A minibinder against a BolA family regulator

The target is a BolA family transcriptional regulator from an unclassified member of the Rickettsiales, or possibly one domain of it: MKIKIYHKLKSFFDPSILEVENESELHKGHSQSPNSGNSHFFVKIKSQKLSNVSKVNGQRMIYDVLSEEMSNEIHALRIKILY

The starting design is a helical minibinder of 94 residues: NDDDVELNVEAILADDEDDSPMVKEVKKIVKSAVIEVAEELEDKKLKRKLRRNQKEIFKVALDIAKKLRKKIKDPKRLKRKAKSILITLAENAN

A model of the two together, with the target as the first chain:
């Protein structure tokens, strides 16, 4: 799952910085992620496609690229956009 | 000042005349998610970002939730996603 997220974001944003981390172990026992070790992810990204949009709308773009994964495999996604 | 603006979720996510039944359902779920996040969120800086950017955050969260609703049929699952999305949007807001 981590590799799939990385490739989709790299393909769409062509970023200068892209880090994808699996945070599922940090959220053990959390009611929103009870069962899978691969359901919580963190994305750190810097891209020219994000530099000229609002911070909120930039995140919308990231969620849109990952919309299929958000509906199935990603329980929670944290995002940090670098400018 | 804008940092002390109260959350106005009912006005921002009010039903439109043209809203389909599905959109009305998703708005209700997102409103509930906003209320719960506002009650549960303890970080003062994050609360302030949520309030300051609420119009854009709630509308974007709605757009995302409408797309997710196509595959997530359980309203409880959709609300949990909406809550996580709202928090993430606020973290990255001005």
């Amino acid at each position: 799952m981590k590799i799939k997220i990385y490739h989709k974001l790299k393909s769409f944003f062509d970023p200068s910085i892209l880090e994808v981390e699996n945070e599922s172990e940090l959220h053990k026992g959390h009611s929103q992620s009870p069962n899978s070790g691969n359901s919580h992810f963190f994305v750190k990204i810097k891209s020219q496609k994000l530099s000229n949009v609002s911070k909120v709308n930039g995140q919308r773009m990231i969620y849109d690229v990952l919309s299929e994964e958000m509906s199935n495999e990603i329980h929670a996604l944290r995002i940090k956009i670098l400018y | 000042n804008d940092d002390d603006v109260e959350l106005n979720v009912e006005a921002i996510l009010a039903d439109d005349e043209d809203d389909s039944p599905m959109v009305k359902e998703v708005k209700k779920i997102v409103k509930s998610a906003v209320i719960e996040v506002a009650e549960e969120l303890e970080d003062k800086k994050l609360k302030r970002k949520l309030r300051r950017n609420q119009k854009e955050i709630f509308k974007v969260a709605l757009d995302i939730a409408k797309k997710l609703r196509k595959k997530i049929k359980d309203p409880k699952r959709l609300k949990r996603k909406a809550k996580s999305i709202l928090i993430t949007l606020a973290e990255n807001a001005n």

The target's site combines a helical face, from K55 to N72, with a loop and a strand running from A76 to K80. Binder helix 3 lies along the helical face, while helix 4 also reaches the loop and strand. All structures and binding outcomes here are computed predictions, and none comes from an assay. Mutations are in the binder, and each mutant is compared with the template, the best design up to that point.

E56W is predicted to bind worse. The glutamate, in helix 3, hydrogen-bonds to target S54 and rests against V56. Tryptophan is bulkier and cannot accept hydrogen bonds as a carboxylate does, which may matter, but the mutant cannot be placed reliably on the target.

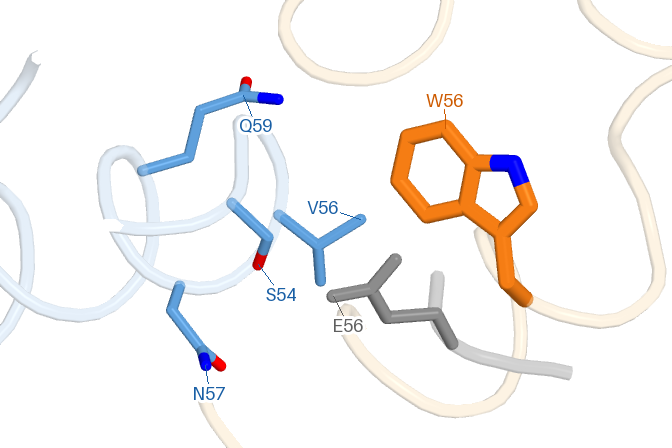
E56W near target S54, V56 and Q59, with the old side chain gray, the new one orange and target residues blue. Dashes in these pictures mark polar contacts in a single prediction; the discussion ignores those that don't recur across predictions.

K71R leaves predicted affinity about the same, and the template stays. Lysine, at the end of helix 3, forms a salt bridge with target E68 and touches S71. Arginine meets both without the bridge, suggesting that this ion pair contributes little.

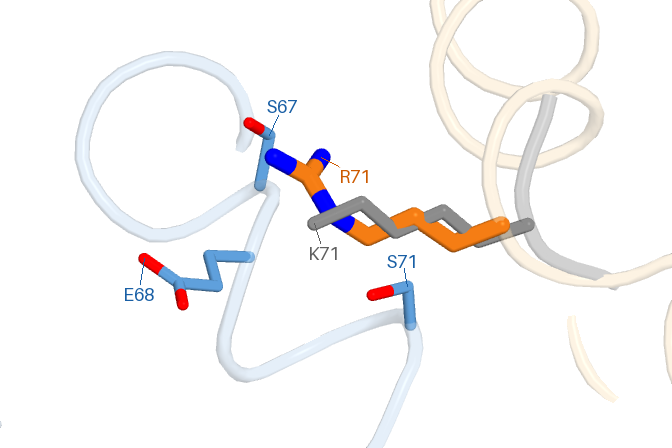
K71R beside target S67, E68 and S71.

I64W/L89V comes out far behind in the prediction. Binder I64, in helix 3, sits against target R60 and Y63, and binder L89, in helix 4, against target Q59. The mutant's position is uncertain. Crowding by tryptophan, a gap left by valine, or both could be responsible.

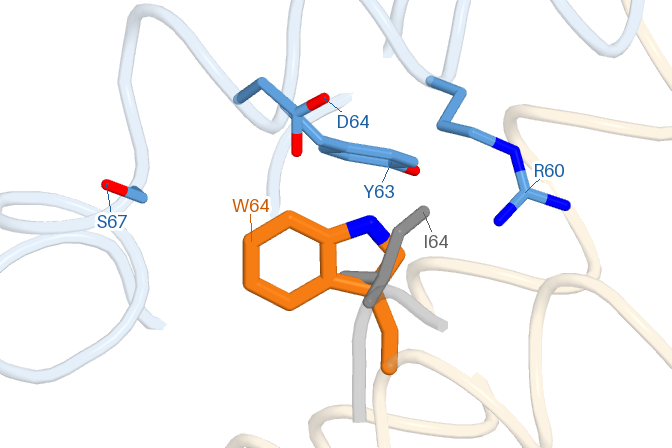
I64W among target R60, Y63, D64 and S67.

T88N is essentially neutral in the calculation and is not adopted. In helix 4, both side chains hydrogen-bond to the target backbone at L77 and touch R78. Asparagine adds a bond to target Y63 but gives up contact with I79, perhaps an even exchange.

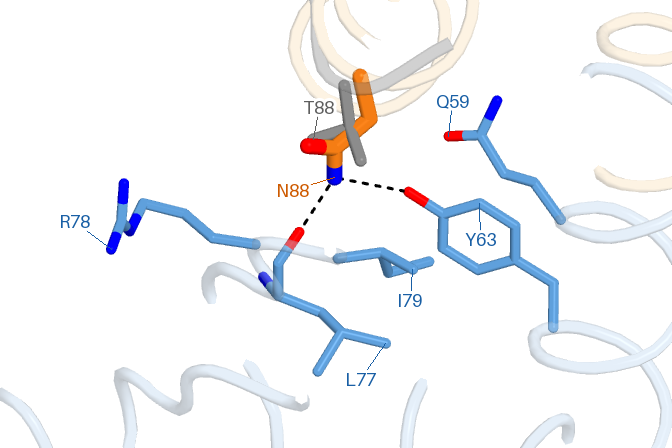
T88N with target Q59, Y63, L77, R78 and I79.

K67R/S84L/I85E/N92R is strongly disfavored by the calculation. In the template, K67 pairs with target D64, S84 grazes the target strand, and N92 hydrogen-bonds to target Q59 and the I79 backbone. Binder I85 nestles against target Y63 and M70, where a charged glutamate would plausibly be costly. With no dependable model of the complex, however, no single mutation can be blamed.

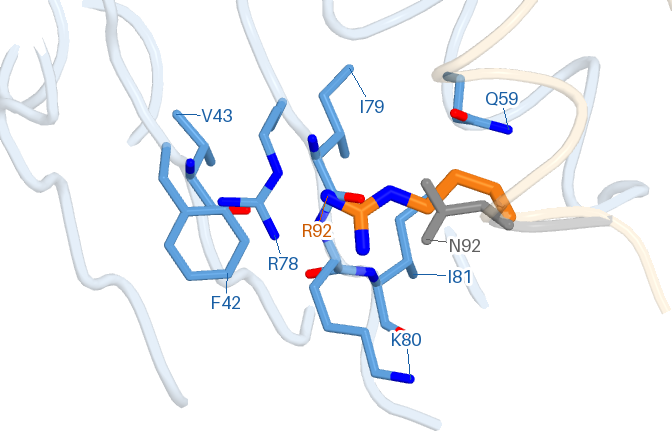
N92R, overlaid on the template's pose, near target Q59, R78, I79 and K80.

I57L is predicted to bind better and becomes the template. Either isomer touches target V56 from helix 3, and binder N94 loses its close packing with target K55. These contacts do not explain the gain.

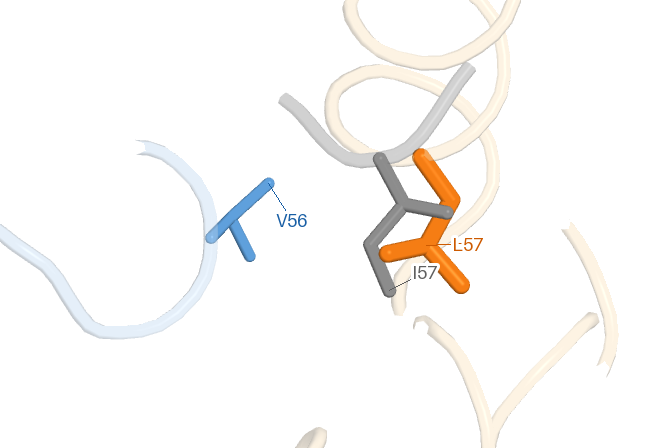
I57L beside target V56.

With K71R/S84P, predicted affinity is higher, and both mutations are kept. Arginine touches target E68 and S71, as lysine does in this template. In helix 4, serine only skims target H75, A76 and L77, whereas the nonpolar proline ring settles against A76. The earlier neutral result for K71R points toward proline as the cause, although S84P is not tested alone.

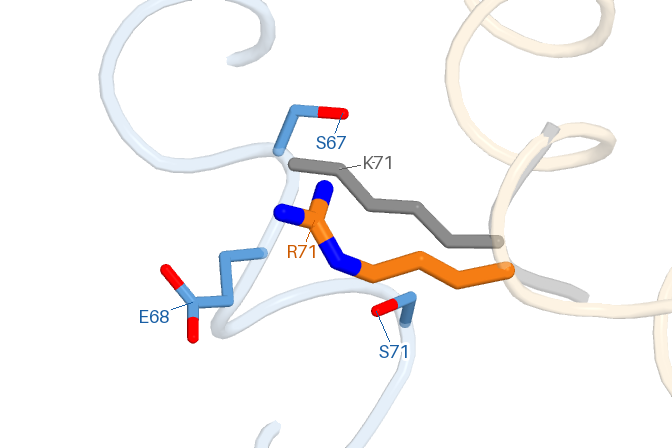
K71R facing target S67, E68 and S71.

L89M is expected to reduce affinity. Both side chains lie against target Q59, so the contacts show no clear cause. Branched leucine may simply fit the space better than the longer, more flexible methionine.

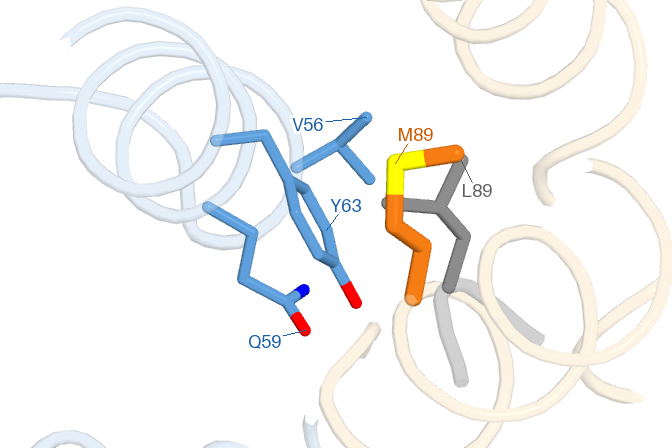
L89M near target V56, Q59 and Y63.

E39K/V60T/R71K/L89F is predicted to bind far worse. Binder position 39, in helix 2, makes no lasting contact with the target. The threonine hydrogen-bonds to target R60, the lysine pairs with target E68, and the phenylalanine reaches target Y63 as well as Q59. Binder D63 also gains a salt bridge to target R60. These additions leave the loss unexplained, though the aromatic ring may be too large for position 89.

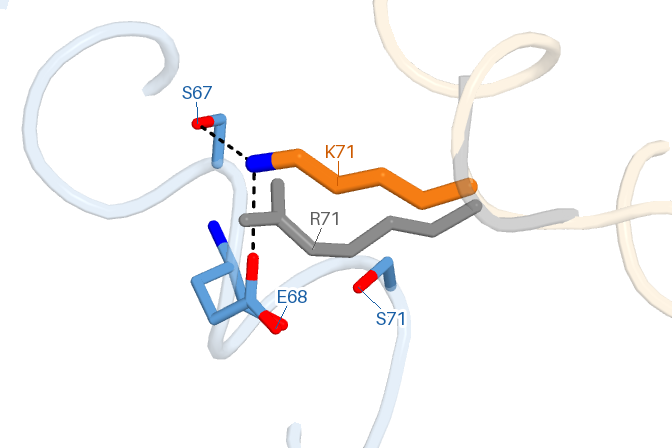
R71K beside target S67, E68 and S71.

For L89W, predicted affinity is much lower. Leucine fits against target Q59, while the tryptophan mutant has no well-defined binding arrangement. Together with the methionine result, this single change suggests a space that is selective for shape and has little room for extra bulk.

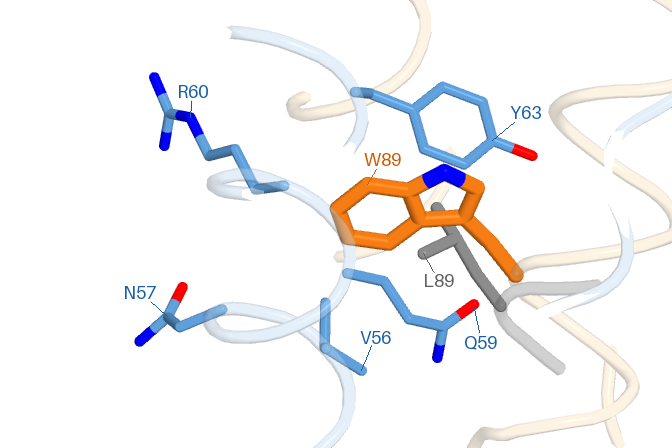
L89W among target V56, Q59, R60 and Y63.

T88D comes out ahead in the prediction and is carried forward. In this template, threonine merely leans on target R78. Aspartate keeps that contact and hydrogen-bonds to target Q59, Y63 and the I79 backbone, while its own backbone also bonds to Q59. Elsewhere, binder L68 reaches target S67, and binder N92 trades its bond to target Q59 for contact with K55. A polar network linking the target's helix and strand is a likely source of the gain.

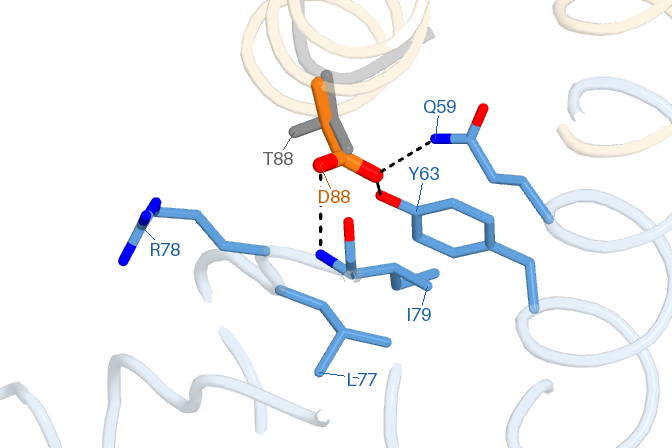
T88D with target Q59, Y63, L77, R78 and I79.

L68E/K81R is expected to reduce affinity sharply. Binder L68, in helix 3, covers target S67, M70 and S71, and binder K81, in helix 4, donates hydrogen bonds to the target backbone at M70 and I74. No trustworthy placement emerges for the mutant. Glutamate may spoil a nonpolar contact, or arginine's flat guanidinium may suit the backbone carbonyls less well than lysine's compact tip.

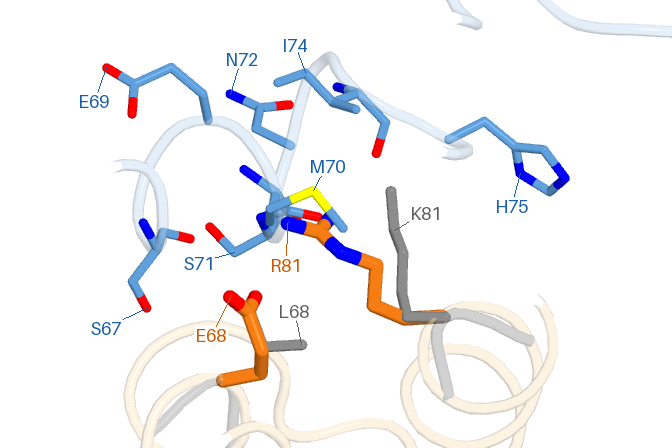
K81R and L68E, overlaid on the template's pose, near target S67, M70, S71 and I74.

V9P/I35L/V60T/D88N is favored by the calculation, and all four mutations enter the template. Positions 9 and 35, in binder helices 1 and 2, have no persistent target contact. Threonine, similar in shape to valine, preserves the contacts of helix 3 with target V56 and R60. Asparagine retains aspartate's side-chain bonds and, as a donor, may better suit the target's I79 backbone, though the bond from its own backbone is lost. Target K55 gains a hydrogen bond from binder N94 and loses touch with binder N92, while binder K67 approaches the like charge of target R60. The gain cannot be assigned to any one mutation.

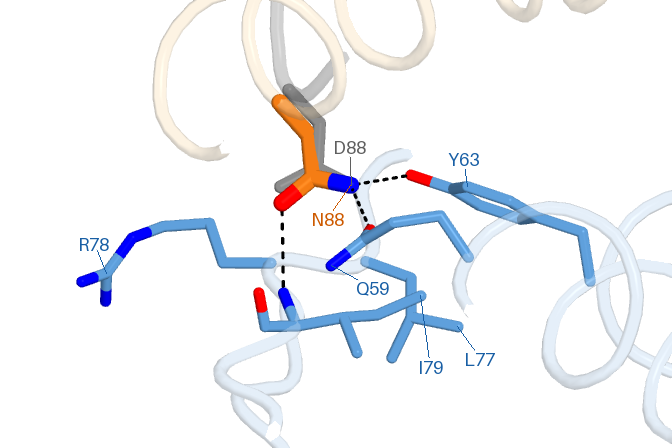
D88N with target Q59, Y63, L77, R78 and I79.

P9V/A38D/R71K/P84N falls far behind in the prediction. Binder positions 9 and 38 do not steadily engage the target, but could affect the binder's fold. Lysine restores the salt bridge to target E68, and asparagine stays against target A76 while bonding to the L77 backbone. Binder T60 and D63 gain polar links to target R60, whereas binder K67 and L68 lose packing with target D64 and S67, respectively. Helix 3 may therefore sit less snugly, although the responsible mutation is unclear.

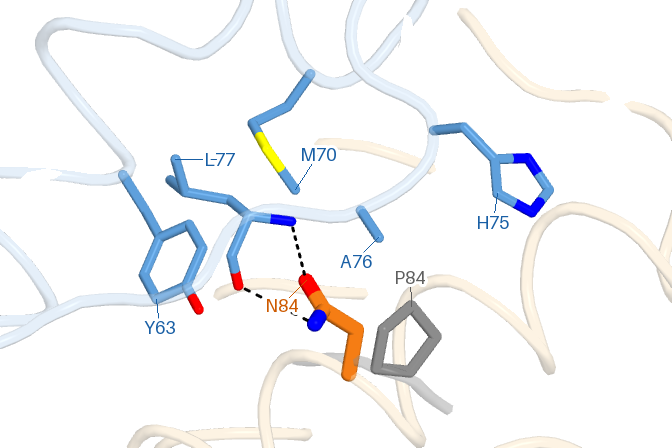
P84N near target M70, H75, A76 and L77.

The calculation strongly disfavors L57F/R71Q/P84V/N88D. Phenylalanine meets target V56 more fully than leucine does, and glutamine bonds to target S71 but leaves E68. Valine keeps the contact with target A76, and aspartate keeps asparagine's partners. Binder T60 and D63 again form polar links to target R60, while binder K81 loses a bond to the target's N72 backbone and binder I85 parts from target M70. Loosening of helix 4 could account for the loss.

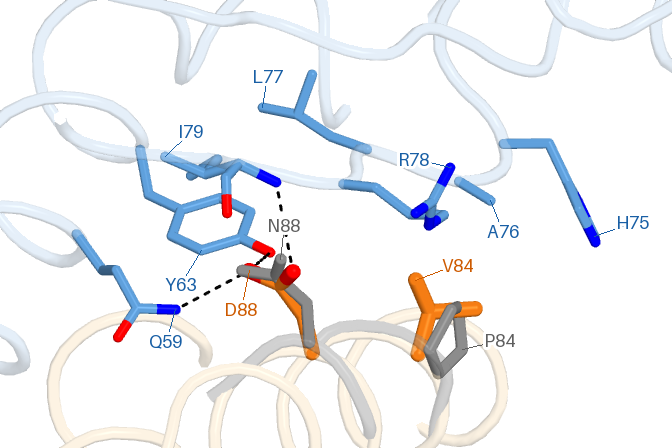
N88D and P84V with target Q59, Y63, A76, R78 and I79.

K67E/R71M/K81T/L89F is predicted to bind much worse. Its bound geometry is unresolved, but several causes are plausible. Glutamate replaces the salt bridge to target D64 with a like charge, methionine removes the positive charge beside target E68, and threonine is probably too short for lysine's bonds to the target backbone. Phenylalanine again replaces the leucine next to target Q59.

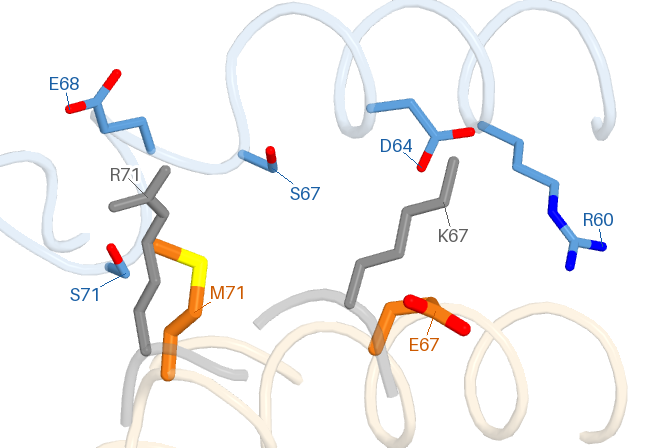
R71M and K67E near target R60, D64, E68 and S71.

The best design carries V9P/I35L/I57L/V60T/K71R/S84P/T88N, has a confidently modelled interface, and is predicted to bind far better than the starting design: NDDDVELNPEAILADDEDDSPMVKEVKKIVKSAVLEVAEELEDKKLKRKLRRNQKELFKTALDIAKKLRKRIKDPKRLKRKAKPILINLAENAN

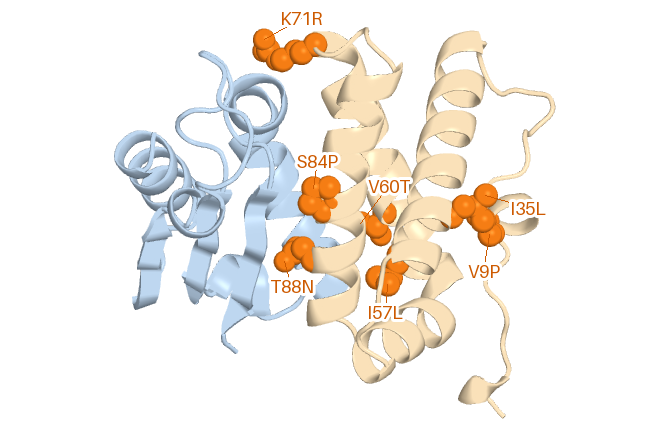
The final complex, with the target pale blue, the binder pale orange and side chains that differ from the start as orange spheres.

Against this target, the predictions favor a center of medium-sized aliphatic side chains. Binder I64, L68, I85 and L89 cover the target's helical face around Q59, R60, Y63 and M70. The evidence is clearest at position 89, where leucine is preferred to both methionine and tryptophan. Near target V56, leucine is favored over isoleucine at binder position 57 and glutamate over tryptophan at 56, while position 60 accommodates valine or threonine.

Toward the strand, the favored designs place a short polar side chain, aspartate or asparagine, at binder position 88, linking target Q59, Y63 and the I79 backbone. They also set P84 against target A76 and keep K81 and N92 bonded to the target backbone. Along the acidic edge, binder K67 pairs with target D64, and binder R71 lies beside target E68 without needing a salt bridge.

The predictions argue against large aromatic residues in the center and acidic replacements for binder K67, L68 or I85, although most of that evidence comes from combined mutations. Extra polar contacts are no guarantee of higher predicted affinity: the salt bridge from binder D63 to target R60 appears only in strongly disfavored mutants.